The target is a PadR N-terminal domain-containing transcription regulator from Lactobacillaceae.

Target sequence: MKQAPLLKGALEGCVLAIISEQDFYGYQLIQQLHQSDLKSINGGTLYPLLAKLEKNGALTSYIAPSPDGPDRKYFHLTPTGFEQLTDFKKHWFDFSKQTTEILRRFTK

Starting nanobody, numbered sequentially along the chain: QLQLVESGGGLVQAGGSMRLSCAASGSSDTIYSGWHRQAPGKQRELVAAIIRGGTTYDDSVKGRFTISRDNTKNTVYLQMNSLKVEDTAVYYCARIDLSYPSKIYWGQGTQVTVSS

A model of the two together, with the target as the first chain:
């Protein structure tokens, strides 16, 4: 089964979490997601999400030179984005706990 | 509105060391700090940069140059060791602020001359 239907509700939070650790440009973000086995995510999914997050103030972007290639568009988590990430983490951990409890109690 | 002032440049013999400083006036919500250089007849190019979570160096300076930041002084440094004649250039600091992410603020530049 593809993870896409289950991931759809959580991808935004995953992207915020990755960027909270350091600024990344789009290709690096895709690589980070793939390293966590979210390999179905590509630019067609990621870039519209990044644009939404920037429009809503959770991310900002800037263009900076790169020593080994063209200038890159980096994404940076804003203070508003950190607040959204904190809320996501709390609600996701609660939801995950509740869901796991139900699955364990009522399926064998 | 953000002003950057480089200092610490000058003449140094090959193999020597020098530290450049870039002091910023005013409060800042910096997301990018960088050192760039321009040799005579060449385009300005990146030397080193700090972003959240990492630093980046041009291959020609890796292992010899170190970028760092002192947040209490709102100052960014470039420690240059094992200097070569090829490092001769005007060095500029650059900064991008969170509030104006499409604008790069540049310092006036400081000359670094490495003699053989």
């Amino acid at each position: 089964m593809k993870q896409a239907p289950l991931l759809k509700g959580a991808l935004e939070g995953c992207v915020l979490a990755i960027i909270s650790e350091q600024d990344f440009y789009g290709y690096q973000l895709i690589q980070q997601l793939h390293q966590s086995d979210l390999k179905s995510i590509n630019g067609g999914t990621l870039y519209p999400l990044l644009a939404k997050l920037e429009k809503n103030g959770a991310l900002t972007s800037y263009i900076a030179p790169s020593p080994d290639g063209p200038d890159r568009k980096y994404f940076h988590l804003t203070p508003t984005g950190f607040e959204q990430l904190t809320d996501f983490k709390k609600h996701w951990f609660d939801f995950s706990k509740q869901t796991t409890e139900i699955l364990r109690r009522f399926t064998k | 509105q953000l002003q950057l002032v480089e200092s610490g440049g000058g003449l140094v013999q090959a193999g020597g060391s020098m530290r450049l400083s870039c002091a910023a006036s005013g409060s800042s919500d910096t997301i990018y700090s960088g050192w760039h250089r321009q040799a005579p007849g060449k385009q300005r190019e990146l030397v080193a940069a700090i972003i959240r979570g990492g630093t980046t160096y041009d291959d020609s300076v890796k292992g010899r140059f170190t970028i760092s930041r002192d947040n209490t002084k709102n100052t960014v440094y470039l420690q240059m060791n094992s200097l070569k004649v090829e490092d001769t250039a005007v060095y500029y600091c650059a900064r991008i602020d969170l509030s104006y992410p499409s604008k790069i603020y540049w310092g006036q530049g400081t000359q670094v001359t490495v003699s053989s």

All structures and outcomes here come from a prediction model, and none has been measured.

Problem 1. The starting nanobody is the first template. What follows from I to L at position 31, in CDR1?

Solution. The substitution is predicted to be beneficial, and this variant becomes the template. Like isoleucine, leucine rests against target Y62 and H76, but its backbone also hydrogen-bonds to Y62. Next door, binder Y32 trades target Y62 for P65. Moving the side-chain branch away from the backbone may let the loop settle closer.

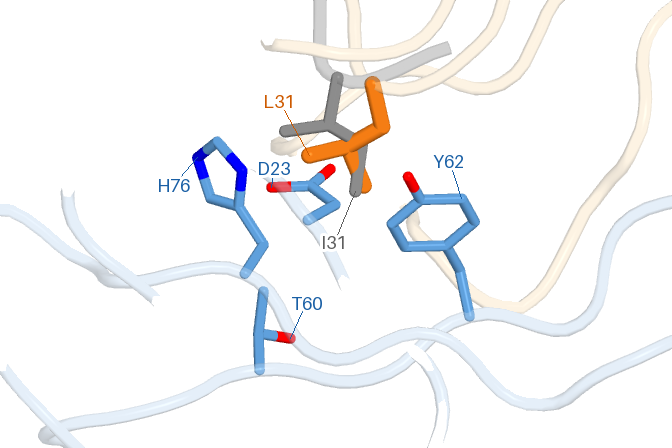
I to L at position 31 near target Y62 and H76, with the old side chain gray, the new one orange and target residues blue. In every panel, a dashed line is a polar contact in that particular model; a bond that most other predictions lack is treated as absent in the text.

Problem 2. How does R to L at position 52, in CDR2, fare?

Solution. It is predicted to be severely damaging. Arginine forms a salt bridge with target D23, hydrogen-bonds to the backbones of I19 and D23, and leans on H76. With leucine, the nanobody cannot be placed reliably. A short hydrocarbon side chain probably has little to offer this polar patch.

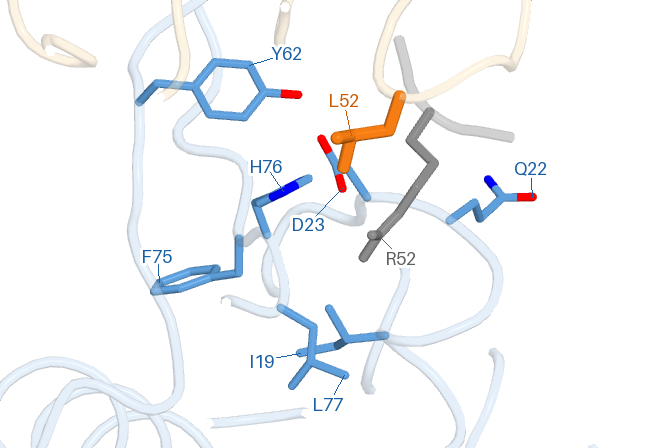
R to L at position 52, overlaid on the template's pose near target I19, D23 and H76.

Problem 3. What is the effect of Y to D at position 32, in CDR1?

Solution. The calculation strongly disfavors it. Tyrosine covers target A64 and P65, whereas the variant has no dependable binding geometry. Aspartate likely fails because it replaces a broad ring with a small charged group beside two nonpolar residues.

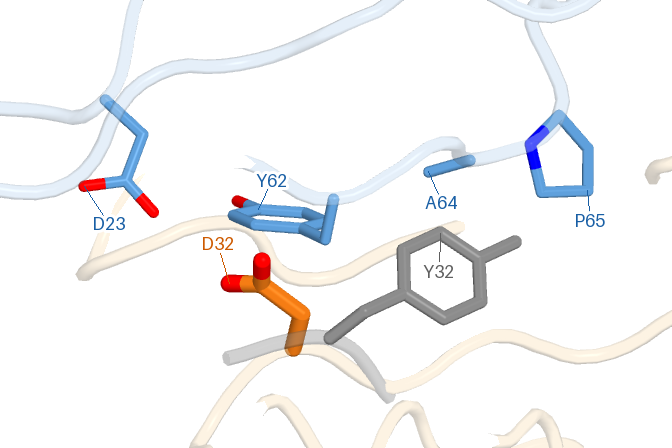
Y to D at position 32, overlaid on the template's pose near target A64 and P65.

Problem 4. In CDR3, what does I to F at position 96 do?

Solution. This variant is predicted to bind far worse. Isoleucine sits against target Y62 and A64, and with phenylalanine no convincing complex emerges. The larger, rigid ring may not fit that space.

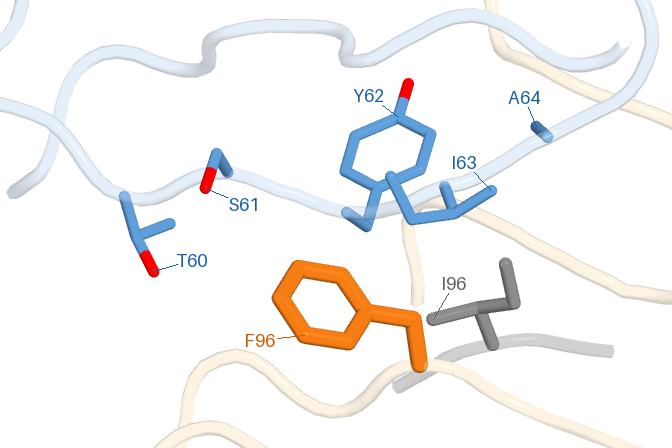
I to F at position 96, beside target Y62 and A64.

Problem 5. What happens with Y to F at position 57, in CDR2, plus P to L at position 101, in CDR3?

Solution. The pair is predicted to be highly deleterious. In the template, Y57 only grazes target P67, and P101 brushes target T60, S61 and Y62, yet the variant's placement is uncertain. Such light contacts do not explain the loss. The tyrosine hydroxyl or the rigid proline might support loop shape, but their effects cannot be separated.

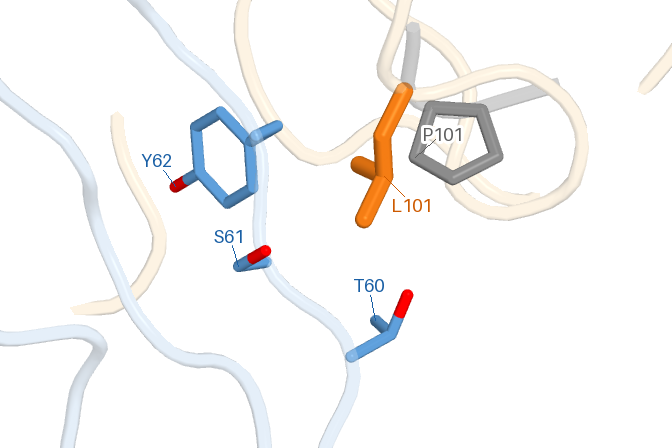
P to L at position 101, overlaid on the template's pose near target T60, S61 and Y62.

Problem 6. How does I to Y at position 51, in CDR2, compare with the template?

Solution. It is predicted to bind worse. Both side chains meet target D23 and Y74, and binder Y32 even gains contact with target Y62 and a hydrogen bond to the P65 backbone. The contacts leave the decline unexplained, although the ring's bulk may carry a cost.

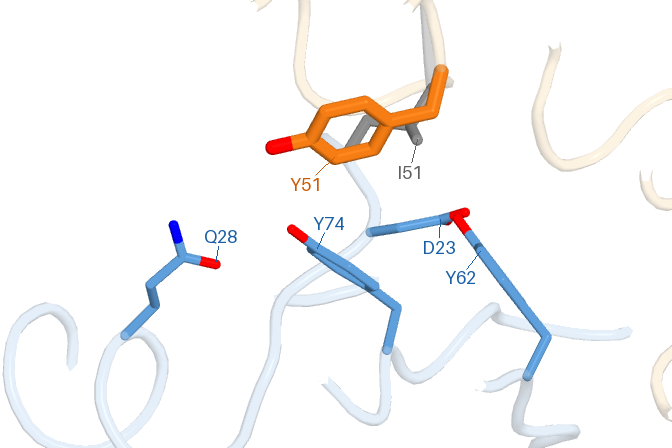
I to Y at position 51, beside target D23 and Y74.

Problem 7. What comes of Y to F at position 32?

Solution. The substitution is predicted to be neutral, and the template keeps tyrosine. Phenylalanine still covers target A64 and P65. Elsewhere, binder R52 gains a hydrogen bond to the target S20 backbone, while binder H36 loses target P65. Set against the aspartate result, this suggests that the ring matters more than its hydroxyl.

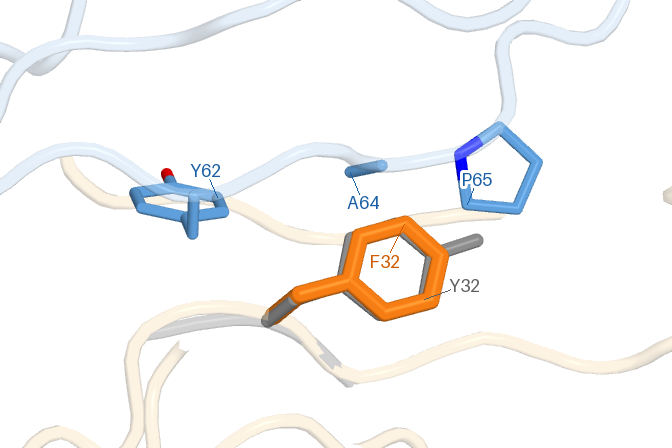
Y to F at position 32, beside target Y62, A64 and P65.

Problem 8. What does R to K at position 52 bring?

Solution. Lysine is favored by the calculation and enters the template. The backbone-to-backbone hydrogen bond with target D23 survives, but the salt bridge and H76 contact go. Lysine lies along target Q22 and bonds to the backbone of S20 instead of I19. Its compact charged tip may suit this backbone site better, and the salt bridge appears dispensable.

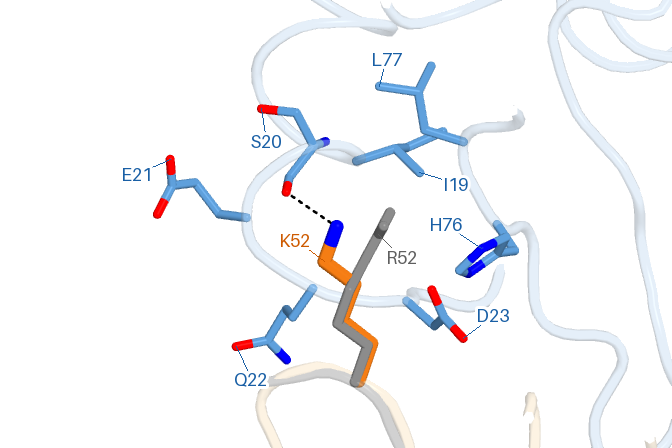
R to K at position 52, among target I19, S20, Q22 and D23.

Problem 9. How does the nanobody respond to L to I at position 31 with T to S at position 56, in CDR2?

Solution. Together they are predicted to be deleterious. Isoleucine still touches target Y62 and H76 but lacks the backbone hydrogen bond to Y62. Serine keeps threonine's contact with target P67, and binder I51 picks up target D23. The reversal at position 31 is the likelier cause, since leucine was favored there on its own.

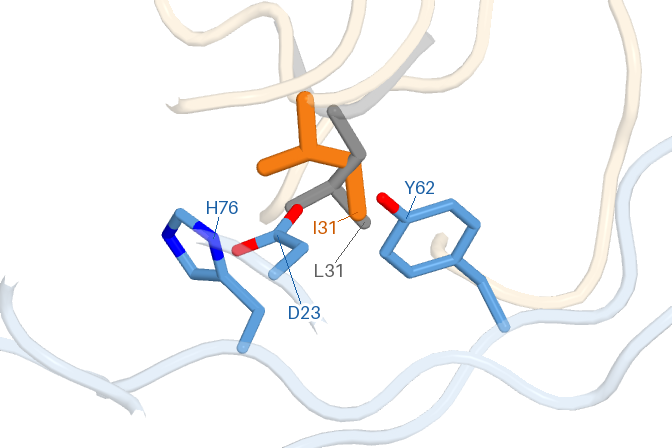
L to I at position 31, beside target Y62 and H76.

Problem 10. What results from D to P at position 58, in CDR2, with I to V at position 96?

Solution. Predicted binding is much worse. Aspartate has no persistent target partner, and proline only skims target P67. Valine, like isoleucine, meets target Y62. With so little change in contacts, the cause is unclear: proline may strain the backbone, or the smaller valine may pack less snugly.

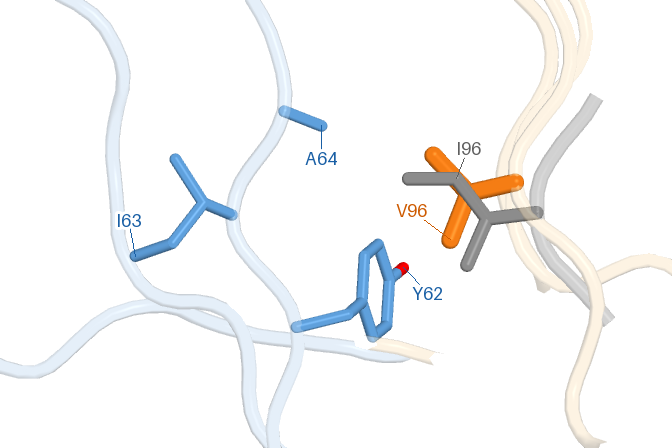
I to V at position 96, beside target Y62, I63 and A64.

Problem 11. How does K to S at position 52 turn out?

Solution. It is heavily disfavored by the calculation. Serine touches target D23 but loses the hydrogen bonds to the S20 and D23 backbones, along with the Q22 contact. Binder I51 also leaves target Y62. Serine is presumably too short, and together with leucine it suggests that this position needs both reach and positive charge.

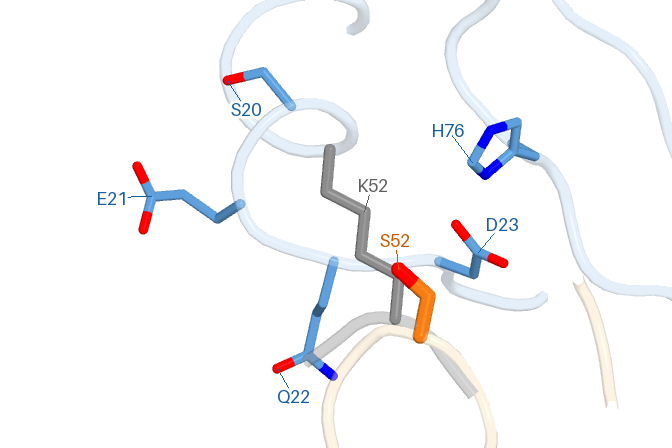
K to S at position 52, near target S20, Q22 and D23.

Problem 12. What is the outcome of Y to V at position 32 with I to W at position 51?

Solution. The combination is predicted to be very damaging. In the template, Y32 covers target A64 and P65 while I51 meets target Y62 and Y74. The variant finds no trustworthy orientation. Losing a ring at one position or adding a large one at the other could each be responsible.

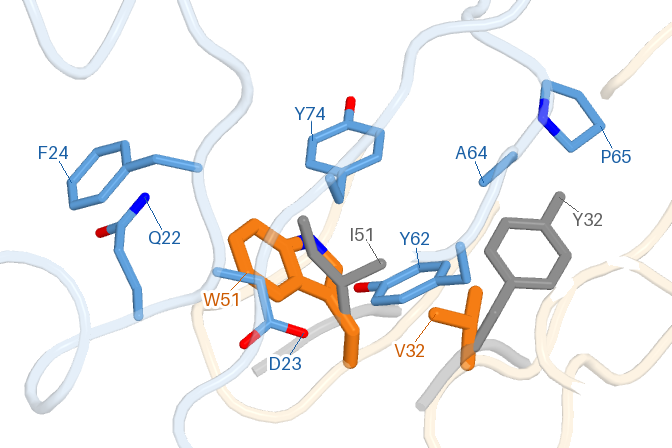
Y to V at position 32 and I to W at position 51, overlaid on the template's pose near target Y62, A64, P65 and Y74.

Problem 13. With lysine now at position 52, what does I to Y at position 51 do?

Solution. This time it is predicted to bind far worse. Isoleucine nestles against target Y62 and Y74, but the tyrosine variant cannot be positioned with confidence. Tyrosine has now lost on two templates, which suggests that the space favors a compact aliphatic side chain.

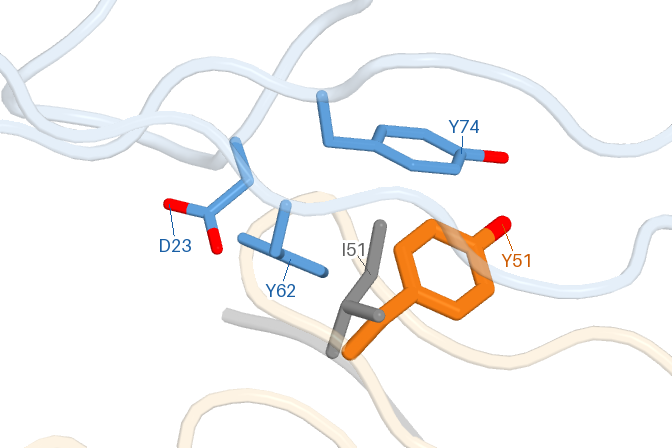
I to Y at position 51, overlaid on the template's pose near target D23, Y62 and Y74.

Problem 14. What follows from G to T at position 53, in CDR2?

Solution. The calculation disfavors it. Either residue makes only glancing contact with target E21 and Q22, but the neighbors shift. Binder I51 gains a backbone hydrogen bond to target Q22 and exchanges Y62 for D23. Binder K52 now rests on target D23 without their backbone hydrogen bond. Glycine may permit a loop shape that threonine disturbs.

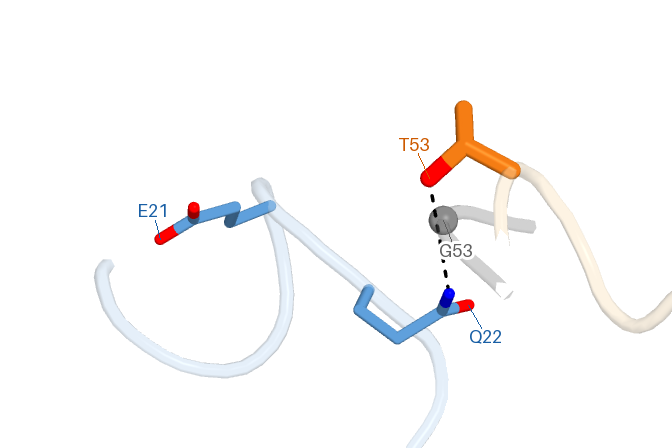
G to T at position 53, beside target E21 and Q22.

Problem 15. How does T to S at position 56 fare alone?

Solution. It is predicted to be tolerated, with no clear gain, so the template keeps threonine. Both residues touch target P67, and the methyl group seems to add little. This supports blaming position 31 in Problem 9.

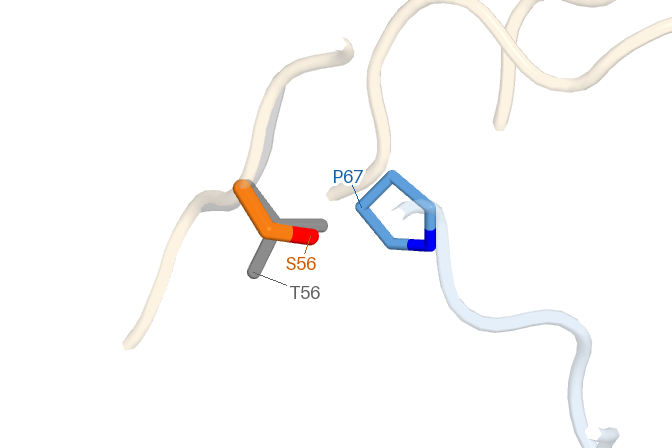
T to S at position 56, beside target P67.

Problem 16. What happens with Y to M at position 32 and G to A at position 53?

Solution. This variant is predicted to be strongly deleterious. Where tyrosine covers target A64 and P65, methionine only brushes Y62 and A64. Alanine grazes target Q22 and D23. Binder L31 loses its hydrogen bond to target Y62, and framework residues H36 and L46 lose target P65 and S66, respectively. New contacts from binder A49 and T56 to that target loop apparently do not compensate. Either substitution could drive the rearrangement.

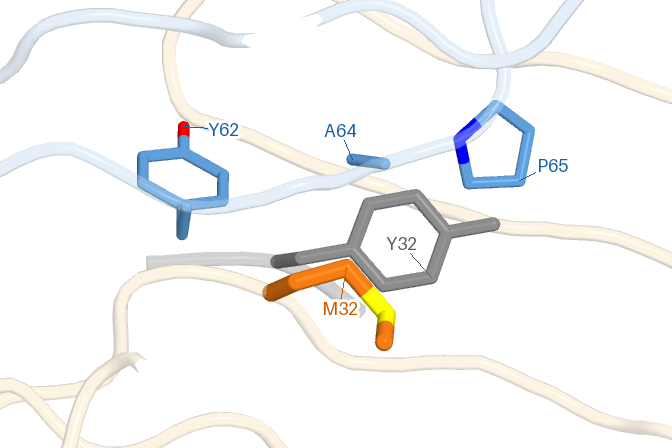
Y to M at position 32, beside target Y62, A64 and P65.

Problem 17. What is the effect of T to S at position 56 with I to M at position 104, in CDR3?

Solution. The pair is predicted to be advantageous, and both substitutions are kept. Serine maintains the contact with target P67. Isoleucine has no lasting target contact, whereas methionine reaches target P65. Since the serine alone was neutral, the gain probably comes from methionine's longer, flexible side chain meeting the proline ring.

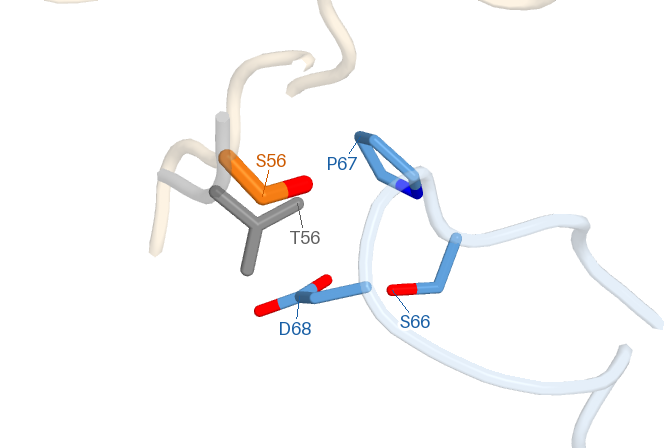
T to S at position 56, beside target S66, P67 and D68.

The best design carries L31, K52, S56 and M104. Its interface is modelled with confidence, and it is predicted to bind far better than the starting nanobody.

Final sequence: QLQLVESGGGLVQAGGSMRLSCAASGSSDTLYSGWHRQAPGKQRELVAAIIKGGTSYDDSVKGRFTISRDNTKNTVYLQMNSLKVEDTAVYYCARIDLSYPSKMYWGQGTQVTVSS

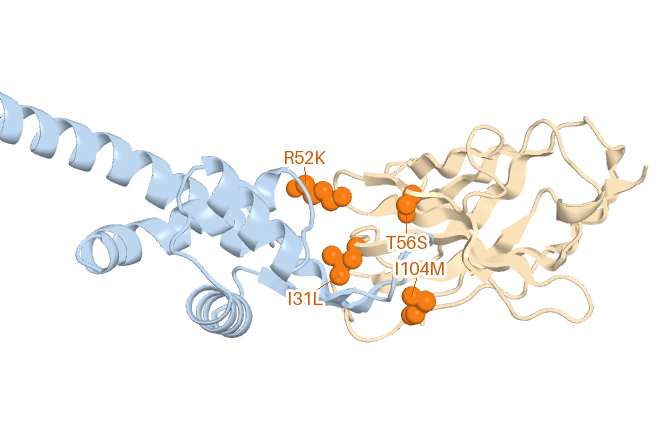
The whole final complex, with the target pale blue, the binder pale orange and the side chains that differ from the start as orange spheres.

The predictions favor a binder that surrounds target Y62 with moderately sized aliphatic side chains: leucine at position 31, with its backbone hydrogen bond, and isoleucine at 51 and 96, with L98 nearby on target T60. They also favor covering the target stretch from A64 to P67, using tyrosine or phenylalanine at 32, leucine at 46, serine or threonine at 56, and probably methionine at 104. At the polar patch from target S20 to D23, they prefer a long, positively charged residue at 52, lysine over arginine, followed by glycine at 53. They disfavor aromatic rings at 51 or 96, loss of the ring at 32, and shorter, uncharged side chains at 52.